Designing a nanobody against a bacterial superoxide dismutase

The target is a Cu-Zn superoxide dismutase from Thermodesulfobacteriota, one of a family of enzymes that convert superoxide into oxygen and hydrogen peroxide. The site on it combines an exposed beta strand with a neighboring strand and nearby loops.

The target sequence, which may be one domain of the protein, is: MHLKSLFAVGCTLTLLTAAGNAAGQEKAGAVATLTGTEGKGFGTVSFTEGPHGLLLEADLENLPPGTLAFHLHATGACSPDFKAAGGHLNPTNKKHGVLAAEGPHLGDMPNIHVPPSGKVQFELFLPDLNLDKGENQLLDQDGTSVIIHKQSDDYKTDPAGGAGDRIACGVVKK

The starting nanobody is: QVQLQESGGGLVQAGGSLRLSCAASGSIRNLIYIGWYRQAPGKQREFVAISFGKVIMLAGSVKGRFTISRDNAKNTVYLQMNSLEPEDTAVYYCNVNGVDGKYWGQGTQVTVSA

The predicted pose of the binder on its target:
Amino acid sequence: MHLKSLFAVGCTLTLLTAAGNAAGQEKAGAVATLTGTEGKGFGTVSFTEGPHGLLLEADLENLPPGTLAFHLHATGACSPDFKAAGGHLNPTNKKHGVLAAEGPHLGDMPNIHVPPSGKVQFELFLPDLNLDKGENQLLDQDGTSVIIHKQSDDYKTDPAGGAGDRIACGVVKK
Amino acid sequence: QVQLQESGGGLVQAGGSLRLSCAASGSIRNLIYIGWYRQAPGKQREFVAISFGKVIMLAGSVKGRFTISRDNAKNTVYLQMNSLEPEDTAVYYCNVNGVDGKYWGQGTQVTVSA
């Protein structure tokens, strides 16, 4: 059996997929553009829906160096101040913190680690979340916002992990 | 009291792979927060990968190349490092955040030669 000859013909099918037209759309389902209270840009957070949850990708800049809390908040609004975003995304009415017995909030995330450059890139995989359909929706009627806090999350103190002031906010938009 | 032991470091050529292990001992019921960090000479410690309940976070510099996983039966977390580059040369540290504090391993050296 000479599968090697047939496989050589099969390699021409690989050129079909490399054209970029059909496969080139790595489309984010939603994006949040983060800004400060005076309009300073802090970068973007995108959400891509997959079969097992959401892939969050962050490309952030101009942030103060250090360990900062990063959360999803329950209301898709940043104006007139970042209090408009409400509390953490928490549809199951839990307490704050992955280390808390009655936690976590759905919106609770690992801290981000900002180097001296103020630029940080990372990805988060968020299992079992959907963007705007089915169970565990990120975008319900109230929407969702992304918030960065001035201080780190301690992962256990209700309601916000001691994270302090909200320094960046972006509404998650399709 | 939690104790962490890293293993699996070593010397590897660029493009190669290594798998780091972090074995946790002591009174840990579940490994909820586990992180891998690294420190290159003359640089500050930086995060590499975090397992945070079911949520996984990867630094942009290692996405697509590194994978974090865990074996809860063995109280062990793994960092699979593929397509290694000289810039990945560092001491790699395992970190666990527990209810009663943060715990760090002693580190394992990874050296990637051209």
């Amino acid at each position: 059996m000479h599968l090697k000859s047939l496989f050589a013909v099969g390699c021409t099918l690989t050129l079909l997929t490399a054209a970029g037209n059909a496969a080139g759309q790595e489309k984010a389902g939603a994006v949040a553009t983060l800004t400060g209270t005076e309009g300073k840009g802090f970068g973007t957070v995108s959400f891509t829906e997959g079969p097992h949850g959401l892939l969050l990708e962050a490309d952030l800049e101009n942030l103060p160096p250090g360990t900062l809390a990063f959360h999803l908040h329950a209301t898709g609004a940043c104006s007139p101040d970042f209090k408009a975003a409400g509390g953490h995304l928490n549809p199951t009415n839990k307490k704050h913190g992955v280390l808390a017995a009655e936690g976590p909030h759905l919106g609770d995330m690992p801290n981000i680690h900002v180097p001296p450059s103020g630029k940080v890139q990372f990805e988060l995989f968020l299992p079992d979340l959907n963007l705007d359909k089915g169970e565990n929706q990120l975008l319900d009627q109230d929407g969702t916002s992304v918030i960065i806090h001035k201080q780190s999350d301690d992962y256990k103190t209700d309601p916000a992990g001691g994270a302090g002031d909200r320094i960046a906010c972006g509404v998650v938009k399709k | 009291q939690v104790q962490l032991q890293e293993s699996g470091g070593g010397l590897v050529q660029a493009g190669g792979s290594l798998r780091l292990s972090c074995a946790a001992s002591g009174s840990i019921r579940n490994l909820i927060y586990i992180g891998w960090y690294r420190q290159a000479p003359g640089k500050q410690r930086e995060f590499v990968a975090i397992s945070f309940g079911k949520v996984i976070m990867l630094a942009g510099s290692v996405k697509g190349r590194f994978t974090i996983s865990r074996d809860n039966a063995k109280n062990t977390v793994y960092l699979q490092m593929n397509s290694l580059e000289p810039e990945d040369t560092a001491v790699y540290y395992c970190n666990v955040n527990g209810v009663d504090g943060k715990y760090w391993g002693q580190g394992t050296q990874v050296t990637v030669s051209a």

Residues are numbered sequentially along each chain, without an antibody numbering scheme. All structures here are computer models, and all effects on binding are predicted from them rather than measured.

At the start, the binder's CDR2 runs alongside the exposed strand, where Ile56, Leu58 and framework Gly60 make backbone hydrogen bonds with target Phe125, Glu123 and Gln121. Binder Phe52 and Met57 cover hydrophobic surface around target Pro110, while CDR1 and CDR3 reach the loops. Binder Lys54 and Lys63 form salt bridges with target Asp128 and Glu57. Each design is made from the best one so far, called the template, and compared with it.

The first design carries Y33R in CDR1, and its predicted affinity is much lower. Binder Tyr33 rests against target Tyr155, but with arginine the nanobody cannot be placed reliably. A flexible, charged side chain may be a poor partner for that aromatic surface.

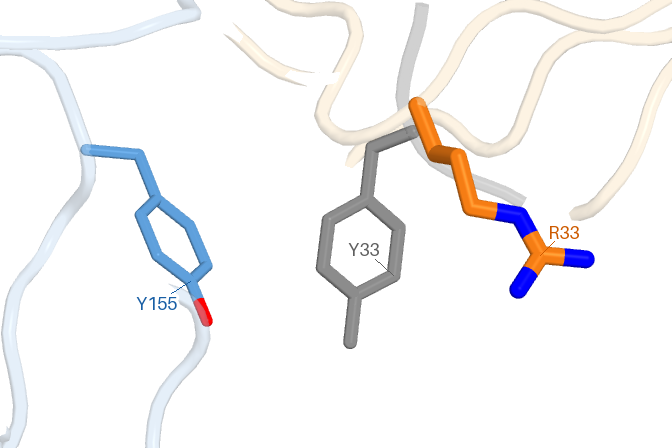
Y33R beside target Tyr155, with the old side chain in gray, the new one in orange and target residues in blue. Each close-up shows one of several predicted models, with close polar atoms joined by dashes; the description keeps to bonds found in a majority of the models.

L58D in CDR2 is predicted to be very damaging. Binder Leu58 both pairs with the backbone of target Glu123 and lies against that residue, and the variant has no dependable binding mode. Aspartate would put a negative charge next to the glutamate, so repulsion is a plausible cause.

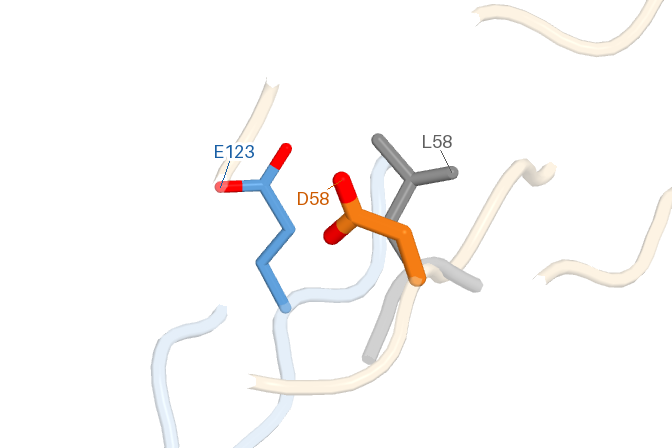
L58D near target Glu123, with the variant laid onto the template's pose.

With I32M, predicted affinity falls sharply. Binder Ile32 nestles against target Val98 and Leu99, whereas the methionine design yields no trustworthy complex. Both side chains are hydrophobic, which suggests that isoleucine's compact, branched shape matters too.

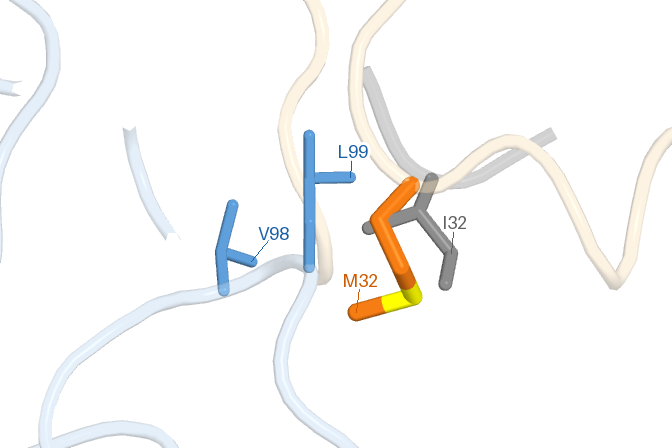
I32M near target Val98 and Leu99, overlaid on the template's pose.

I56L is predicted to be tolerated, with no real gain, so the template stays. Either residue makes the backbone hydrogen bond to target Phe125. A contact made through the main chain can probably accommodate such a modest change of side chain.

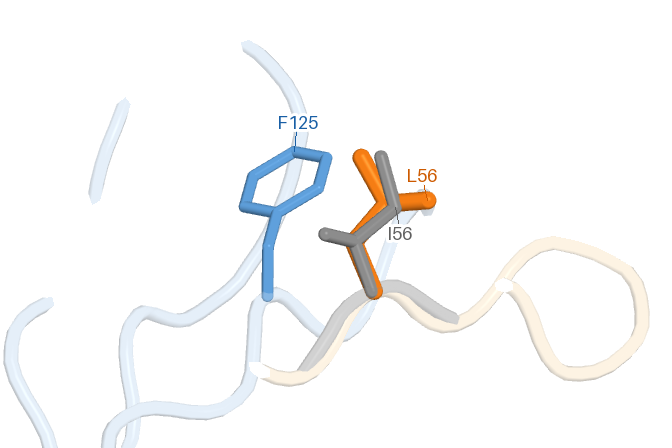
I56L beside target Phe125.

Combining Y33I, I56S and V99W gives lower predicted affinity. Binder Ile33 touches target Val98 and Leu99 as well as Tyr155, and binder Ser56 keeps the backbone bond to target Phe125. In CDR3, Val99's backbone hydrogen bond to target Lys156 disappears, and the tryptophan only grazes target Leu99 and Lys156. That lost bond or serine's weaker preference for strands could be responsible, but this design cannot separate them.

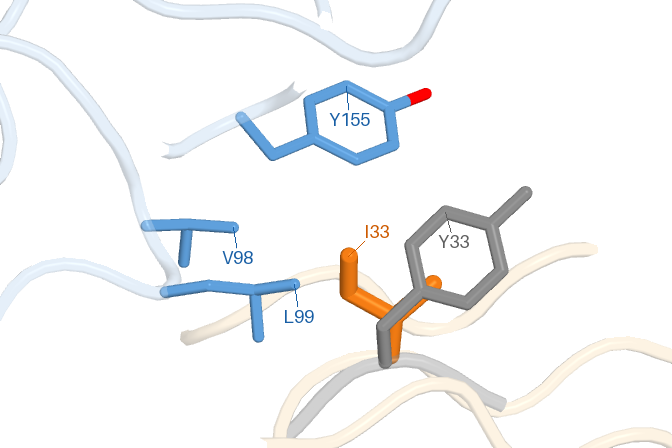
Y33I among target Val98, Leu99 and Tyr155.

L58F is predicted to be strongly damaging. The backbone bond to target Glu123 survives, but phenylalanine loses the close packing that leucine has with that residue. A rigid ring seems to fit this spot poorly, even though it is nonpolar.

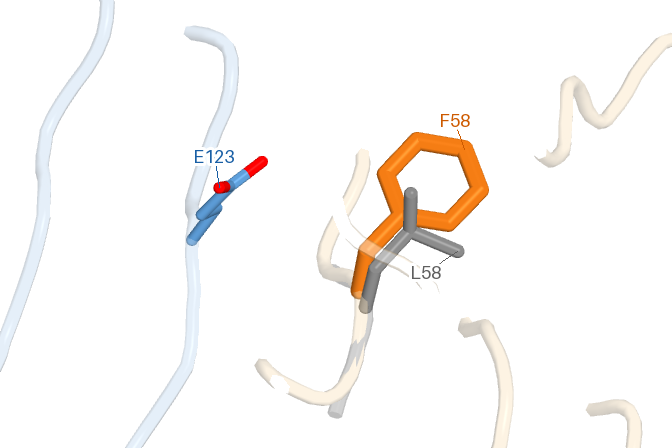
L58F beside target Glu123.

Y33E, F52V and L58S together bring predicted affinity far down. In the template, binder Phe52 sits among target Val98, Met109, Pro110 and Tyr155, while binder Tyr33 and Leu58 meet target Tyr155 and Glu123. No reliable arrangement emerges for the variant, perhaps because so much nonpolar surface is removed at once.

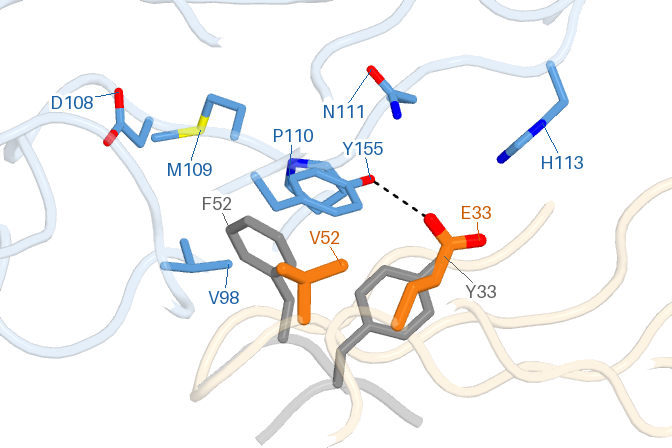
F52V and Y33E with target residues including Val98, Met109, Pro110 and Tyr155.

Y33I on its own is predicted to be advantageous, and this design becomes the template. Where tyrosine leans only on target Tyr155, isoleucine also engages target Val98 and Leu99. A branched aliphatic side chain appears to suit this hydrophobic corner. The earlier loss with Y33I, I56S and V99W therefore points to one or both of the other substitutions.

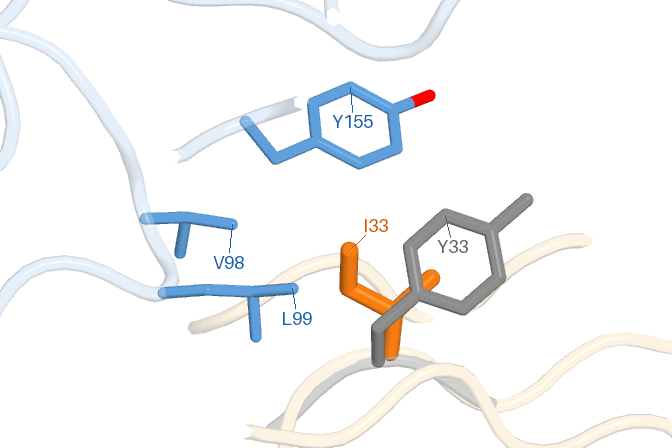
Y33I with target Val98, Leu99 and Tyr155.

On the Ile33 template, F52I, M57Y and G98T are predicted to be highly damaging, and the model finds no convincing complex. Binder Gly98 only brushes target Leu99, but binder Met57 lies among target Pro110, Ile112, Phe122 and Leu124. Replacing that pliable side chain with a stiff tyrosine, while also removing the binder's Phe52 ring, may spoil the central packing.

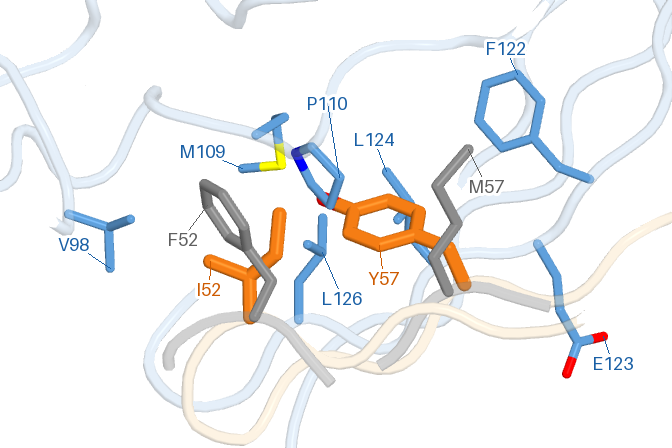
M57Y and F52I laid onto the template's pose, near target Val98, Met109, Pro110, Phe122 and Leu124.

L58I, N97S and G98A leave predicted affinity about the same and are not carried forward. Binder Ile58 preserves both the backbone bond and the packing with target Glu123. In CDR3, Ser97 and Ala98 skim target Leu99 as their predecessors do, and a faint contact between position 97 and target Tyr155 is lost without evident cost.

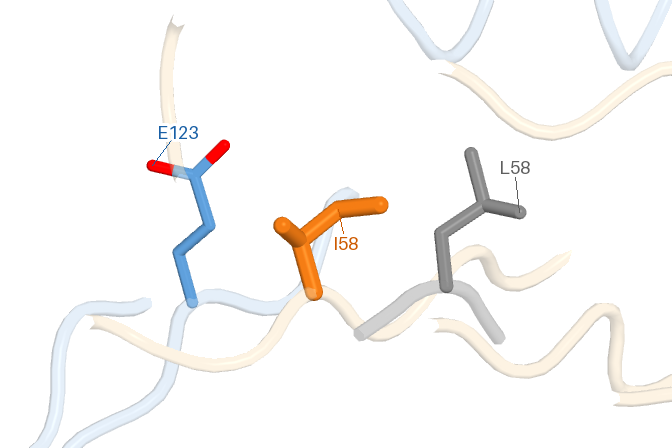
L58I beside target Glu123.

Predicted affinity is far lower with I32S, M57K and N97Q, and the binding mode becomes uncertain. Binder Asn97 has little contact to lose. Serine, however, would offer much less surface to target Val98 and Leu99, and lysine would push a charge into the patch around target Phe122 and Leu124. Either could plausibly explain the loss.

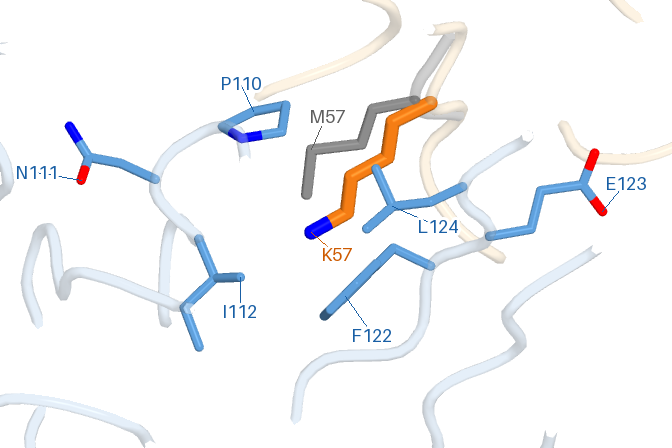
M57K overlaid on the template's pose, near target Pro110, Ile112, Phe122 and Leu124.

L58D, now made on the Ile33 template, is again predicted to be very damaging. As before, no credible complex replaces the one in which leucine lies against target Glu123. The gain at binder position 33 apparently cannot offset an acid facing an acid.

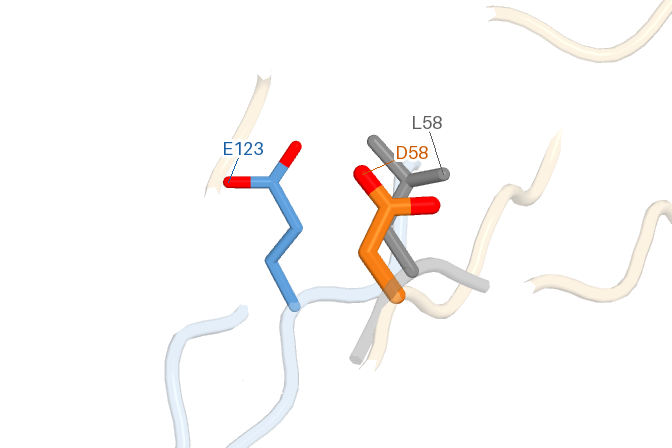
L58D near target Glu123, laid onto the template's pose.

The design with I50M, G53D and A59Y has much lower predicted affinity. All three original residues make only glancing contact in the template. Now Met50 meets target Pro110, Asp53 meets target Val98, and Tyr59 lies against target His113, Val120 and Phe122 while hydrogen bonding to the His113 backbone. Binder Val55 also gains contact with target Leu124. These added contacts do not explain the result, though placing aspartate against a nonpolar residue may carry a cost.

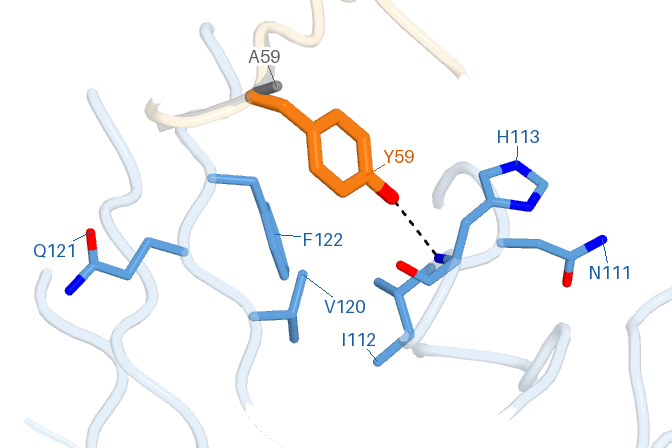
A59Y with target residues including His113, Val120 and Phe122.

I33P, F52T and L58N are predicted to be severely damaging. The nanobody moves to a different surface, and these positions lose their contacts with the target's hydrophobic patch and Glu123. Pro33 instead meets target Thr75, Ala84 and Gly86, Thr52 touches target Ala84 and bonds to the Ser79 backbone, and Asn58 grazes target Gln141. The shift suggests that too little remains to hold the original site.

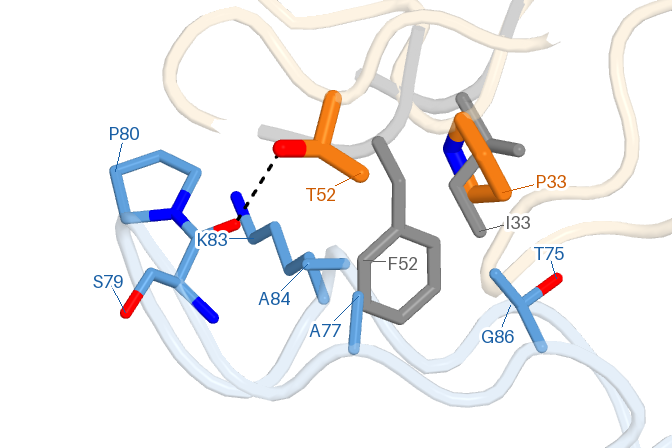
F52T and I33P near target Thr75, Ser79, Ala84 and Gly86, with the old binder laid onto the new pose.

For I33F, L58I and G98R, predicted affinity drops steeply. Phe33 retains target Tyr155 but gives up Val98 and Leu99, and binder Ile32 also loses target Leu99. Ile58 keeps only its backbone bond to target Glu123, while Arg98 hardly engages target Leu99. Since L58I is tolerated in another combination, suspicion falls on the two bulkier newcomers, which may loosen CDR1's fit.

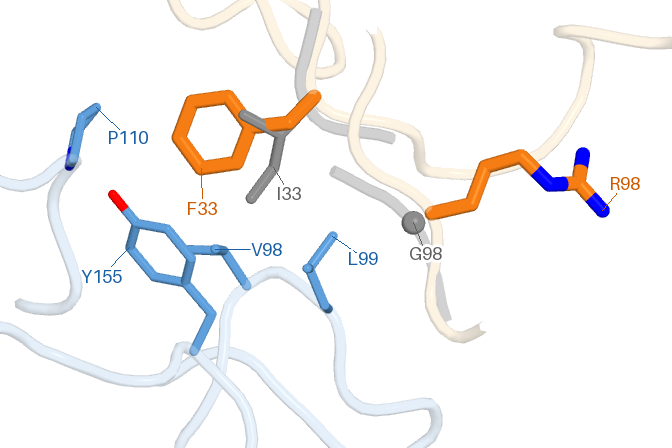
I33F and G98R with target Val98, Leu99, Pro110 and Tyr155.

I32V, F52N and L58I are predicted to be very damaging as a set. Binder Val32 and Ile58 maintain the existing contacts, but Asn52 reaches only target Val98, losing Met109, Pro110 and Tyr155. Nearby, binder Met57 loses target Ile112 and binder Val55 picks up target Leu124. The likeliest cause is the exchange of a large ring for a small polar amide in hydrophobic surroundings.

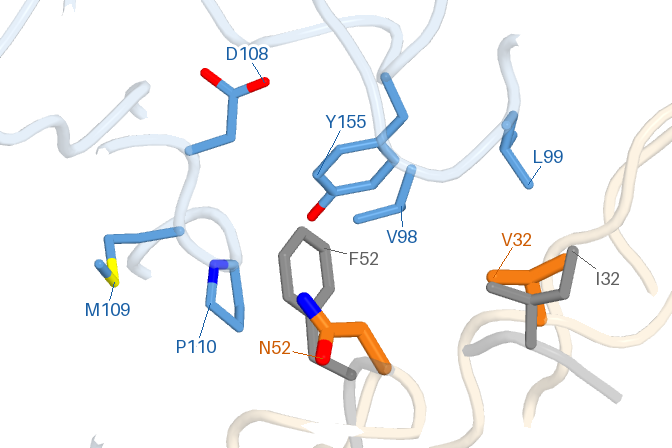
F52N and I32V with target residues including Val98, Leu99, Met109, Pro110 and Tyr155.

With V55R, N97Q and K102E, predicted affinity is higher, and all three enter the template. Binder Val55 rests on target Pro110 and Leu126. Arginine instead lies along target Met109 and Leu126, hydrogen bonds to the backbone of target Leu106 and Asp108, and forms a salt bridge with target Asp128. Its nonpolar stem and charged tip seem well matched to this boundary between greasy and polar surface. Binder Gln97 also settles against target Leu99, which asparagine only brushes, while binder position 102 has no lasting contact before or after. Arg55 shows the largest change in contacts, but its contribution is not isolated.

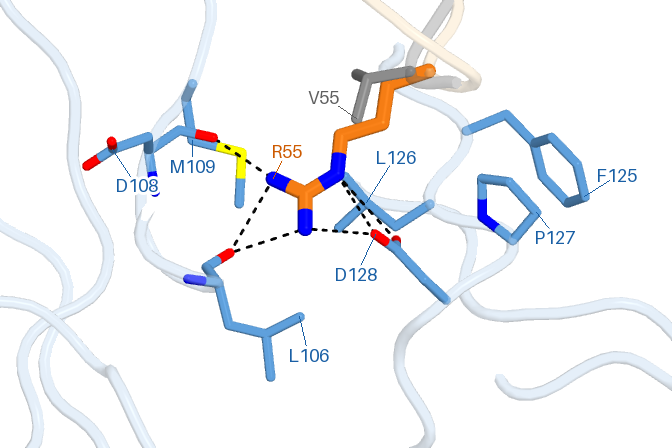
V55R with target residues including Leu106, Asp108, Met109, Leu126 and Asp128.

I56L, L58I and V99A are predicted to be tolerated, leaving the template unchanged. Leu56 and Ile58 preserve the pairing with target Phe125 and Glu123, including the packing on the latter. Binder Ala99 loses the backbone hydrogen bond to target Lys156. That bond thus seems dispensable here, and its loss alone may not account for the earlier design containing V99W.

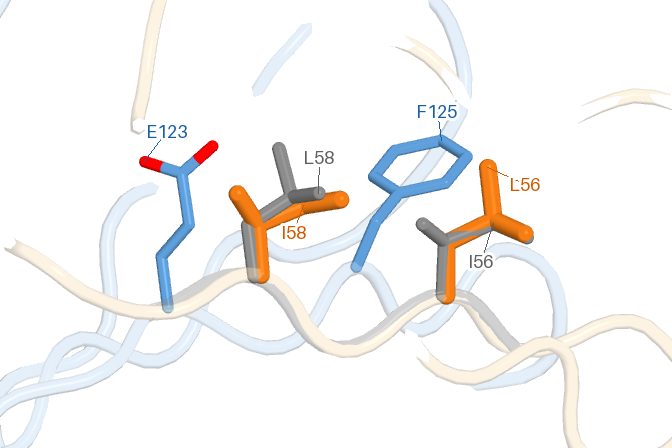
I56L and L58I beside target Phe125 and Glu123.

The best design overall carries Y33I, V55R, N97Q and K102E. It has a confidently modelled interface and much higher predicted affinity than the starting nanobody.

Its sequence is: QVQLQESGGGLVQAGGSLRLSCAASGSIRNLIIIGWYRQAPGKQREFVAISFGKRIMLAGSVKGRFTISRDNAKNTVYLQMNSLEPEDTAVYYCNVQGVDGEYWGQGTQVTVSA

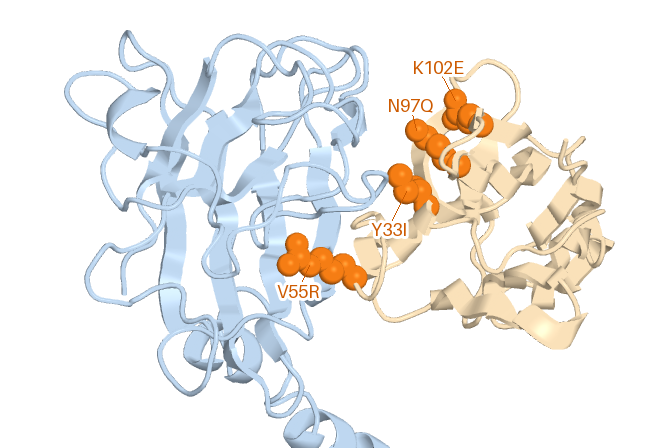
The whole final complex, with the target in pale blue, the binder in pale orange and side chains that differ from the start as orange spheres.

The predictions favor a binder that pairs its backbone with target Gln121, Glu123 and Phe125 and covers the adjacent hydrophobic surface closely. Along that strand, binder positions 56 and 58 accept leucine or isoleucine. At the center, the preferred binder residues are aromatic Phe52 and flexible Met57: every design replacing either fares much worse, although each also carries other substitutions. Against target Val98, Leu99 and Tyr155, the models prefer isoleucine at binder positions 32 and 33. At the rim, they favor binder Arg55, reaching toward target Asp128 and the loop backbone, in combination with Gln97 and Glu102.

The same predictions argue against aspartate or phenylalanine at binder position 58, arginine at 33 and methionine at 32. With less certainty, they also discourage smaller or polar residues at 52, a charge or ring at 57, and bulky additions at lightly touching positions such as 59 and 98. On this target, side chain shape and chemical match appear to matter more than simply adding contact.